The target is the Na(+)/H(+) exchanger YjcE from Escherichia coli, possibly a single domain of it.

Target sequence: MWAFSAITGQKEEEAADLFMAKMAILSVQKTEQRLLRTSTENLDNELIMETGARVIGYMRRSEDDMSENDNSYICSGAKLERTFNLAALNARRAAIYQMRARQEVSDETLAKIVSELDVLETLIMDSR

Starting binder, a nanobody numbered sequentially along its chain: DVQLVESGGGSVQAGGSLRLSCAASGRTSSINVMAWFRQAPGKEREFVVAIRWSSGSTSYADSVKGRFTISVDNAKDTVYLQMNSLKPEDTAVYYCAAIVPRGRGGRYTIYWGLGTQVTVSS

The predicted pose of the binder on its target:
Amino acid sequence: MWAFSAITGQKEEEAADLFMAKMAILSVQKTEQRLLRTSTENLDNELIMETGARVIGYMRRSEDDMSENDNSYICSGAKLERTFNLAALNARRAAIYQMRARQEVSDETLAKIVSELDVLETLIMDSR
Amino acid sequence: DVQLVESGGGSVQAGGSLRLSCAASGRTSSINVMAWFRQAPGKEREFVVAIRWSSGSTSYADSVKGRFTISVDNAKDTVYLQMNSLKPEDTAVYYCAAIVPRGRGGRYTIYWGLGTQVTVSS
């Protein structure tokens, strides 16, 4: 019974990771489009697109593909990067609650993931 | 995959200083961010400071700016928190955290130490 529970929980997390990533990428893309529609400068547009692409690129990588240079954004003080990171985090939170409502994840898996998201949100907000 | 051991806690009078250490072991090359959090009895866990492992970029909570300094010794995979001008409000269990990228989708795993007690008497 323990072995089945552990295997089921791991598969639930993997499914949740994929769905959260999909929804987070979509949220960042929507945020980018909104910012581009309200931008008044071509240089601002280039920065918006570059930052969005960097955040999306990070979310598409596996942990084995991560390099040291990819990983500063969680504590970034840059307002634009923080905006994208919050959009992604909020989408992940909505996605995991949606999966729970569909009974695709257990209460235990939900609690674990939400606890992690809460810490990450704190890091993003307090790093300014 | 990552183990964290805090040390350096203790009791000190207001205005005093302490230096905390957090030694990381295991897959430490995977660490993205090291952070200190603290929790006083009956209160929620509170962010103190974070440092990006590779670049040394730091972020401090407003309540500790100018009093606390984080540093890293990459050769020893160890993070230090120098706490000066300590106040009774700084009394808490201090936890070291390692934020490690995990899987796809930009998800992170957070590894926690067991914590070290800091007590500041008025």

All structures and effects are computed by comparing predicted interfaces, and none is measured.

## Trial 1: position 32

If asparagine 32 in the binder's CDR1 is changed to tyrosine, predicted binding stays about level. Asn32 lies against target Asn71 and hydrogen bonds to its backbone. Tyr32 bonds to the backbone of target Ser72 instead and rests on Ile74, apparently an even exchange. The starting design remains the parent sequence, the best so far and the basis for the next trial.

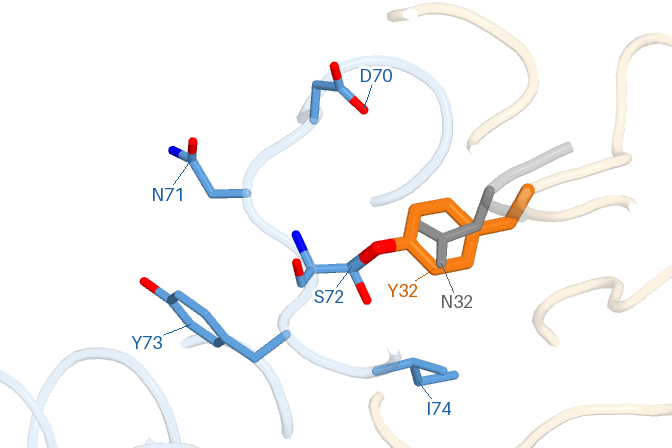
Asparagine 32 to tyrosine, with the old side chain gray, the new one orange, and target residues Asp70 to Ile74 blue. Dashes in these pictures mark polar contacts in a single prediction; the text goes by what most predictions agree on, which may be fewer bonds.

## Trial 2: position 59

Serine 59 to tryptophan, in CDR2, is likely to benefit binding relative to the parent sequence. The serine only grazes target Cys75 and Ser127. The indole reaches both, lies against target Asp126 and hydrogen bonds to the backbone of Leu123, while binder Arg52 gains a bond to the Cys75 backbone. A broad ring seems to cover surface that serine leaves unused. Trp59 is carried forward.

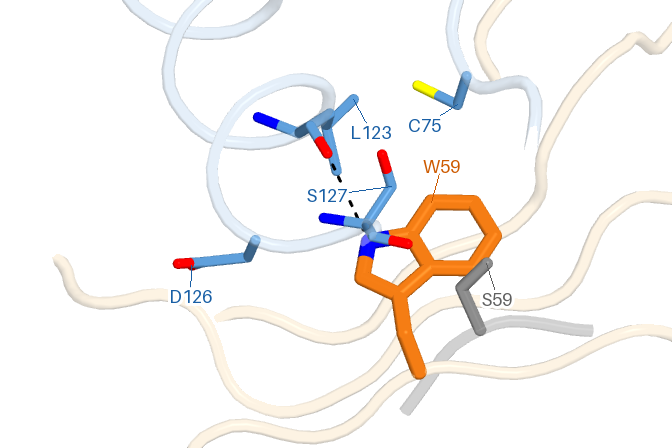
Serine 59 to tryptophan, beside target Cys75, Leu123, Asp126 and Ser127.

## Trial 3: positions 32 and 108

Consider asparagine 32 to serine together with tyrosine 108 to histidine, in CDR3. The pair is predicted to help binding. Asn32 now only brushes target Ser72 and Ile74, whereas Ser32 settles against Asn71. His108 retains the tyrosine's contact with target Leu120, trades Ile74 for Tyr73, and bonds through its backbone to Glu116. Smaller side chains may let both loops seat better, though neither mutation can be credited alone. Both enter the parent sequence.

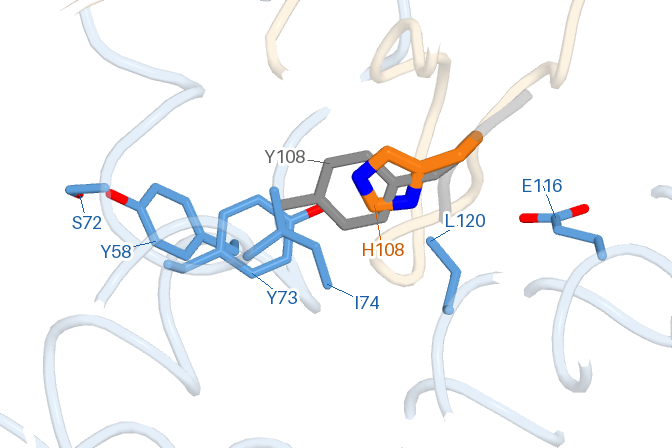
Tyrosine 108 to histidine, among target Tyr73, Ile74, Glu116 and Leu120.

## Trial 4: position 33

If valine 33 in CDR1 becomes phenylalanine, binding is expected to fall. Valine lightly touches target Ile74, Cys75 and Leu123, and phenylalanine presses on the first two. However, binder Trp59 loses its hydrogen bond to Leu123, and His108 its bond to target Glu116. The added bulk probably displaces its neighbors, and Val33 stays.

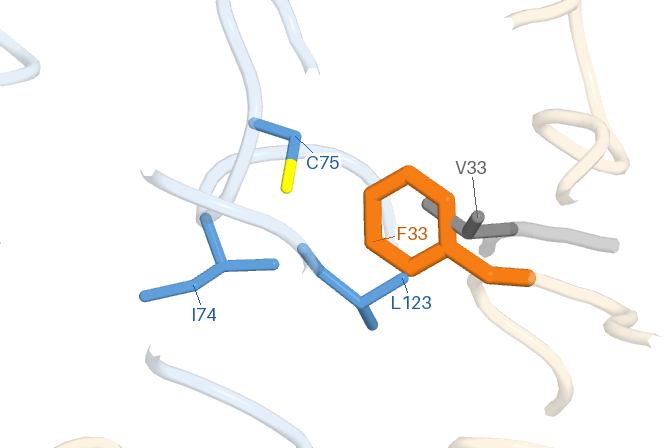
Valine 33 to phenylalanine, near target Ile74, Cys75 and Leu123.

## Trial 5: positions 32 and 103

Serine 32 to arginine, combined with glycine 103 to serine in CDR3, is likely to be detrimental to binding. Arg32 leaves target Asn71 for Glu68, without forming a salt bridge. Ser103 lies against target Ser62 and Glu63, which glycine only skims, but binder Arg107 and His108 lose contacts with Glu116. Either mutation could be responsible, and neither is kept.

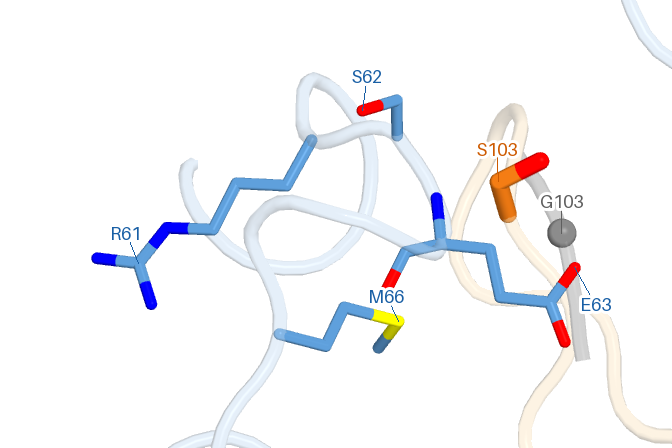
Glycine 103 to serine, beside target Arg61, Ser62, Glu63 and Met66.

## Trial 6: position 103

Take glycine 103 to glutamate on its own. It is predicted to hurt binding severely. Where glycine makes only glancing contacts, glutamate sits against target Glu63 and brings its negative charge close to Asp17. Binder Arg107 and His108 again lose contacts with Glu116. Charge repulsion probably compounds the cost of putting a side chain here, so glycine remains.

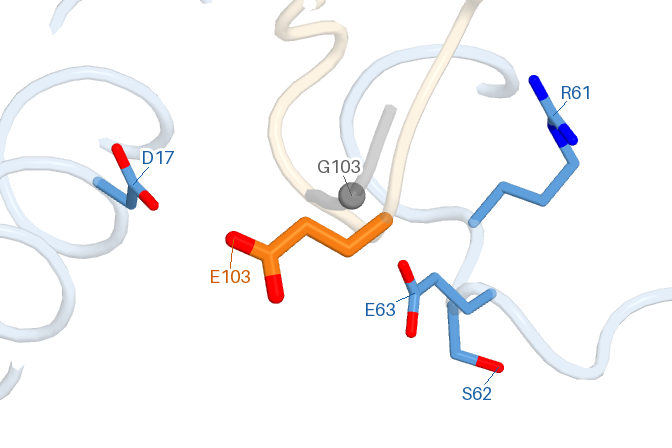
Glycine 103 to glutamate, near target Asp17, Ser62 and Glu63.

## Trial 7: positions 52, 101 and 105

If arginine 52 to glutamate in CDR2 is applied along with proline 101 to valine and glycine 105 to arginine in CDR3, modelled binding goes down. Glu52 still touches target Cys75 but lacks arginine's hydrogen bond to its backbone. Val101 shifts from target Asp70 to Ser72 and Tyr73. Arg105 spreads over target Asp17, Leu18, Ala21 and Ser62, and its backbone pairs with Arg61 instead of Met59. Binder Arg102 also loses a salt bridge to target Glu63. The cost cannot be assigned to one mutation, and all three are dropped.

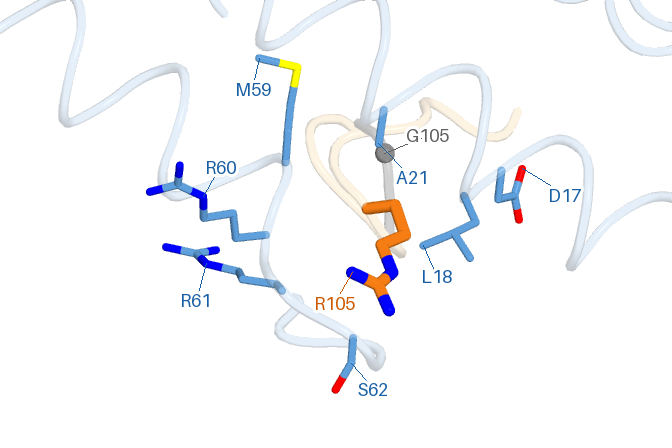
Glycine 105 to arginine, among target Asp17, Leu18, Ala21, Met59, Arg61 and Ser62.

## Trial 8: position 108

Histidine 108 to glycine is likely to be highly detrimental to binding. Histidine rests on target Tyr73 and Leu120, and without it the model finds no reliable placement for the binder, so new contacts cannot be described. Since tyrosine also contacts Leu120 from here, a ring may be what anchors the loop. His108 is retained.

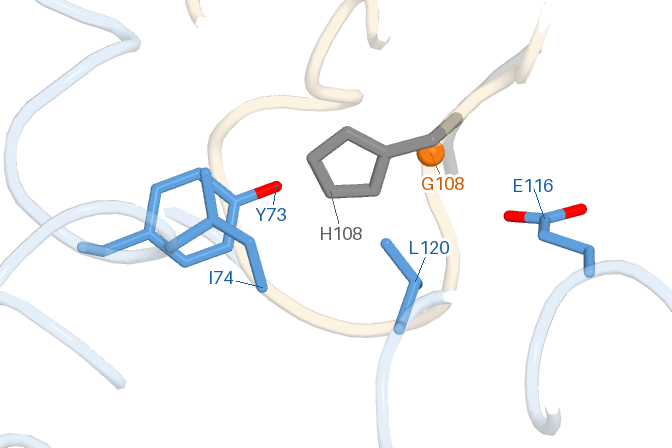
Histidine 108 to glycine, laid onto the earlier design's pose beside target Tyr73, Ile74, Glu116 and Leu120.

## Trial 9: position 59

Now consider tryptophan 59 to tyrosine. It leaves predicted binding essentially unchanged. Tyrosine gives up tryptophan's contacts with target Leu123 and Asp126, keeps Ser127, and lies against Cys75, hydrogen bonding to its backbone. Binder Arg52 moves its own bond from Cys75 to target Ile74. Either aromatic side chain with a hydrogen bond donor seems to serve, and the parent sequence keeps Trp59.

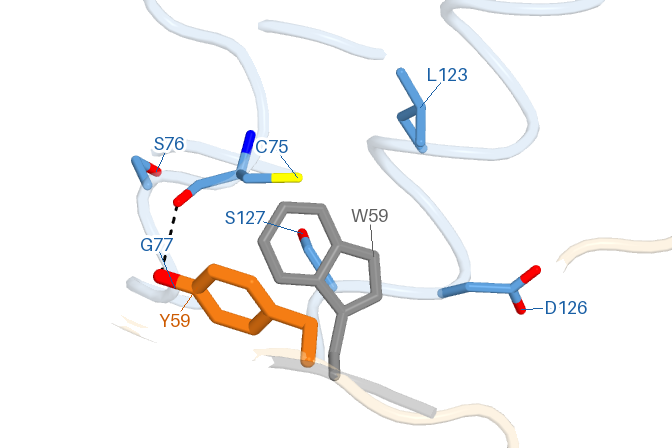
Tryptophan 59 to tyrosine, near target Cys75, Leu123, Asp126 and Ser127.

## Trial 10: position 30

If serine 30 in CDR1 is changed to arginine, binding is predicted to rise. Serine makes no lasting contact, while arginine just reaches target Glu63 and Met66. Such faint contacts do not fully explain the gain, although a long, positive side chain plausibly suits this acidic stretch of the target. Arg30 is carried forward.

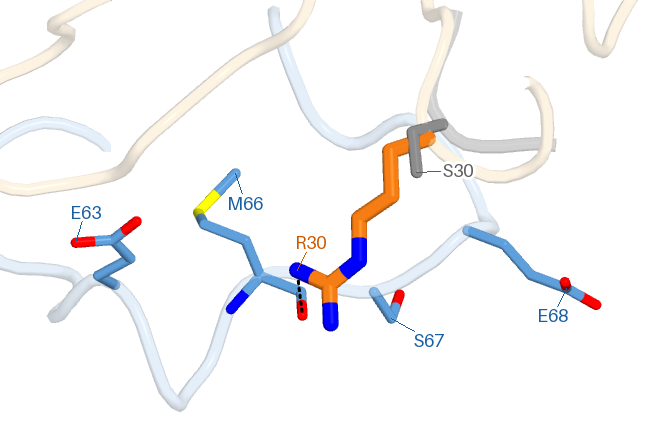
Serine 30 to arginine, near target Glu63, Met66, Ser67 and Glu68.

## Trial 11: position 101

Proline 101 to valine, this time alone, is likely to weaken binding. Valine preserves proline's contact with target Met66 and adds Asn71. Farther along CDR3, however, the backbones of binder Arg104, Gly105 and Gly106 lose hydrogen bonds to target Arg61, Met59 and Arg92, respectively, though Gly106 finds one to Tyr73. The branched side chain may reshape the loop without adequate compensation. Pro101 stays.

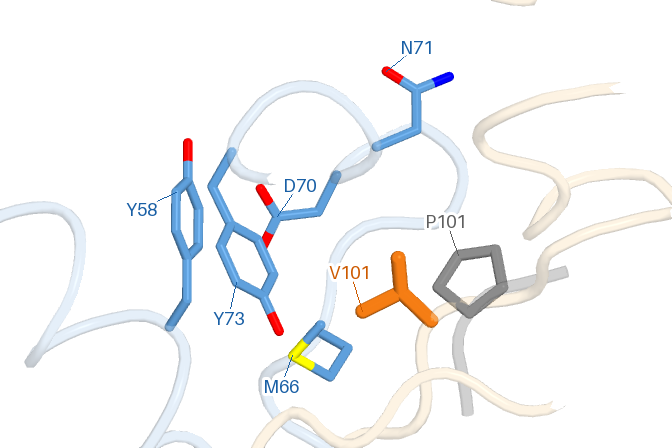
Proline 101 to valine, beside target Met66, Asp70, Asn71 and Tyr73.

## Trial 12: position 104

Turn to arginine 104 to proline, in CDR3. It is expected to hurt binding. Arginine lies against target Asp17 and makes a backbone hydrogen bond with Arg61, whereas proline merely skims target Ala21, Met59 and Arg61. Proline has neither a backbone NH nor a positive charge to offer this surface, which may explain the decline. Arg104 is kept.

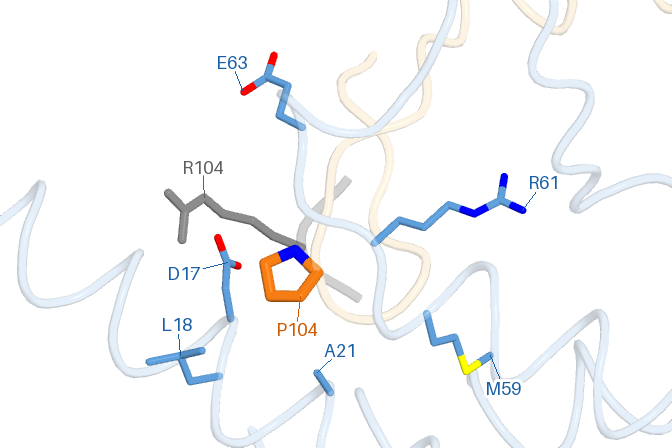
Arginine 104 to proline, near target Asp17, Ala21, Met59 and Arg61.

## Trial 13: positions 101, 109 and 110

If proline 101 to asparagine, threonine 109 to alanine and isoleucine 110 to valine are applied together in CDR3, predicted binding goes up. Asn101 keeps the contact with target Met66 and adds a hydrogen bond to the Asp70 backbone, which neither proline nor valine can donate from its side chain. Ala109 grazes target Glu116, where threonine had no stable contact. Val110 stays on target Val119 and also meets Glu116, bonding to it through its backbone.

In CDR1, binder Ser29 and Ser32 gain hydrogen bonds to target Asn71. These additions appear to outweigh the loss of binder Arg102's salt bridge and the backbone bonds to target Met59 and Arg61. The three mutations share the credit and join the parent sequence.

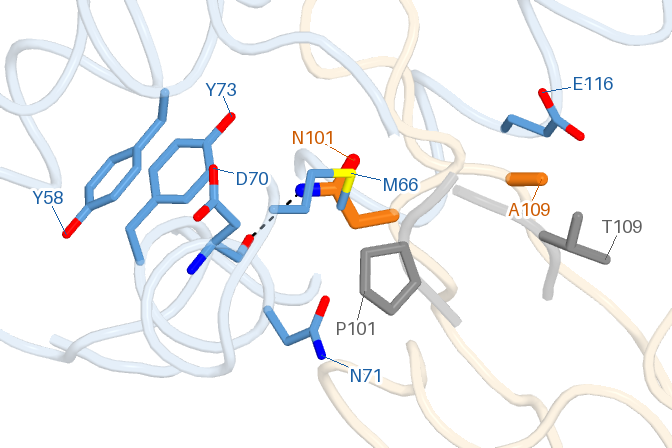
Proline 101 to asparagine and threonine 109 to alanine, with target Met66, Asp70, Asn71 and Glu116.

## Trial 14: positions 30, 54 and 59

The combination of arginine 30 to serine, serine 54 to aspartate in CDR2, and tryptophan 59 to serine is likely to be very damaging to binding. Ser30 forfeits arginine's contact with target Met66 and its hydrogen bond to the Glu63 backbone. Asp54 scarcely touches target Glu68, on which serine rested, perhaps because both are acidic. Ser59 replaces tryptophan's broad coverage with a hydrogen bond to the backbone of target Asp126. The trial does not separate these losses, and the parent sequence stands.

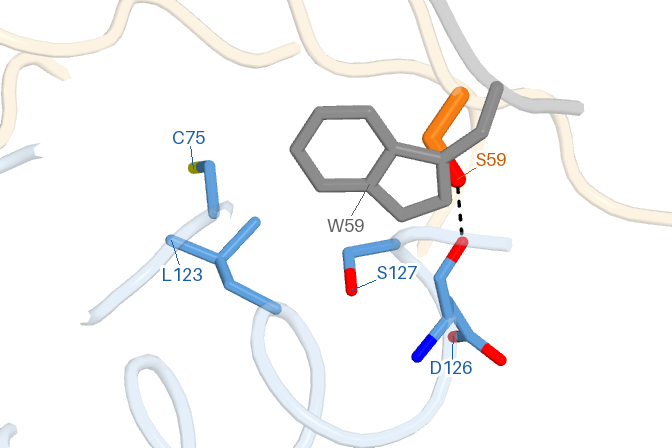
Tryptophan 59 to serine, beside target Cys75, Leu123, Asp126 and Ser127.

## Trial 15: position 30

Consider arginine 30 to serine by itself. It lowers predicted binding. Serine again releases target Glu63 and Met66 and only brushes Asn71, which supports the value of arginine's reach. The decline is smaller than in trial 14, suggesting that one or both CDR2 mutations added to that loss. Arg30 remains.

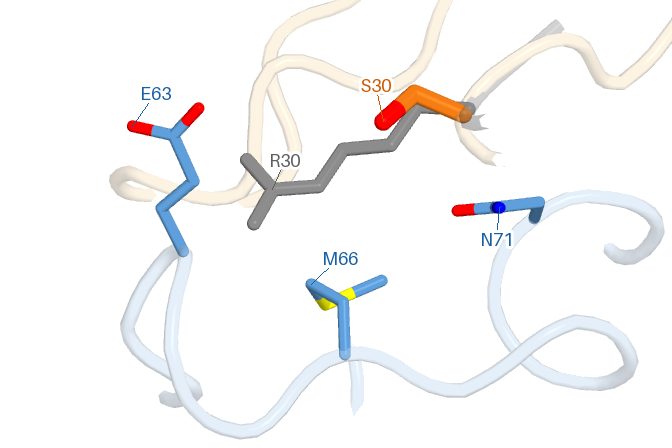
Arginine 30 to serine, near target Glu63, Met66 and Asn71.

## Trial 16: position 105

If glycine 105 is changed to methionine, binding is expected to drop. Methionine preserves glycine's backbone hydrogen bond to target Arg92 and adds contacts with Asp17, Leu18 and Ala21. Its binder neighbor Arg104, however, loses its packing and salt bridge with Asp17. Like arginine in trial 7, a long side chain here seems to gain surface at its neighbors' expense. Gly105 is retained.

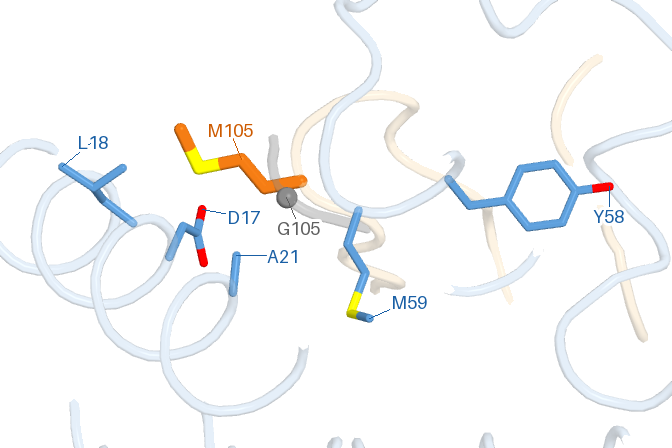
Glycine 105 to methionine, beside target Asp17, Leu18 and Ala21.

## What the target asks of a binder

The best design comes from trial 13, with a confidently modelled interface and predicted binding far above that of the start.

Final sequence: DVQLVESGGGSVQAGGSLRLSCAASGRTSRISVMAWFRQAPGKEREFVVAIRWSSGSTWYADSVKGRFTISVDNAKDTVYLQMNSLKPEDTAVYYCAAIVNRGRGGRHAVYWGLGTQVTVSS

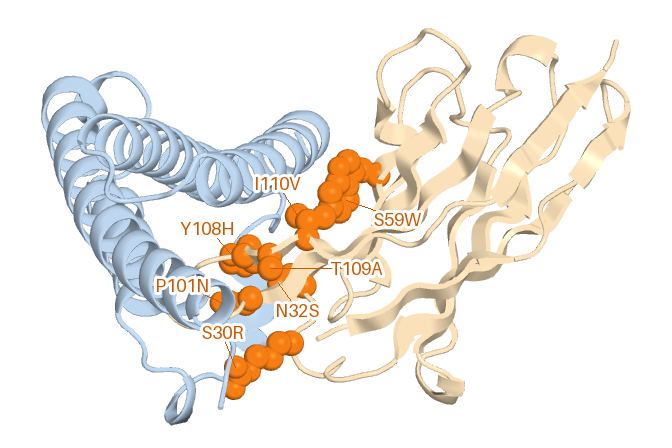
The final complex, with the target pale blue, the binder pale orange, and side chains that differ from the start as orange spheres.

The predictions favor hydrophobic cover for the target helix bearing Val119, Leu120 and Leu123, supplied by binder Phe37, Phe47, Ile99, Val110 and Trp112. They favor a ring at binder position 108 and a hydrogen bonding aromatic, tryptophan or tyrosine, at 59.

Acidic target residues are met by arginines: binder Arg104 pairs with Asp17, Arg107 with Glu13, Asp17 and Glu116, and Arg30 reaches the Glu63 backbone. Binder Ser32, Arg52 and Asn101 donate hydrogen bonds to the target backbone at Asn71, Cys75 and Asp70, though their individual contributions are not isolated.

The predictions also favor keeping glycine at binder positions 103 and 105. They argue against bulk at 33, valine at 101, proline at 104, removal of the ring at 108 and, particularly, negative charge at 103 near target Asp17. On this surface, an added contact tends to disappoint when it dislodges those around it.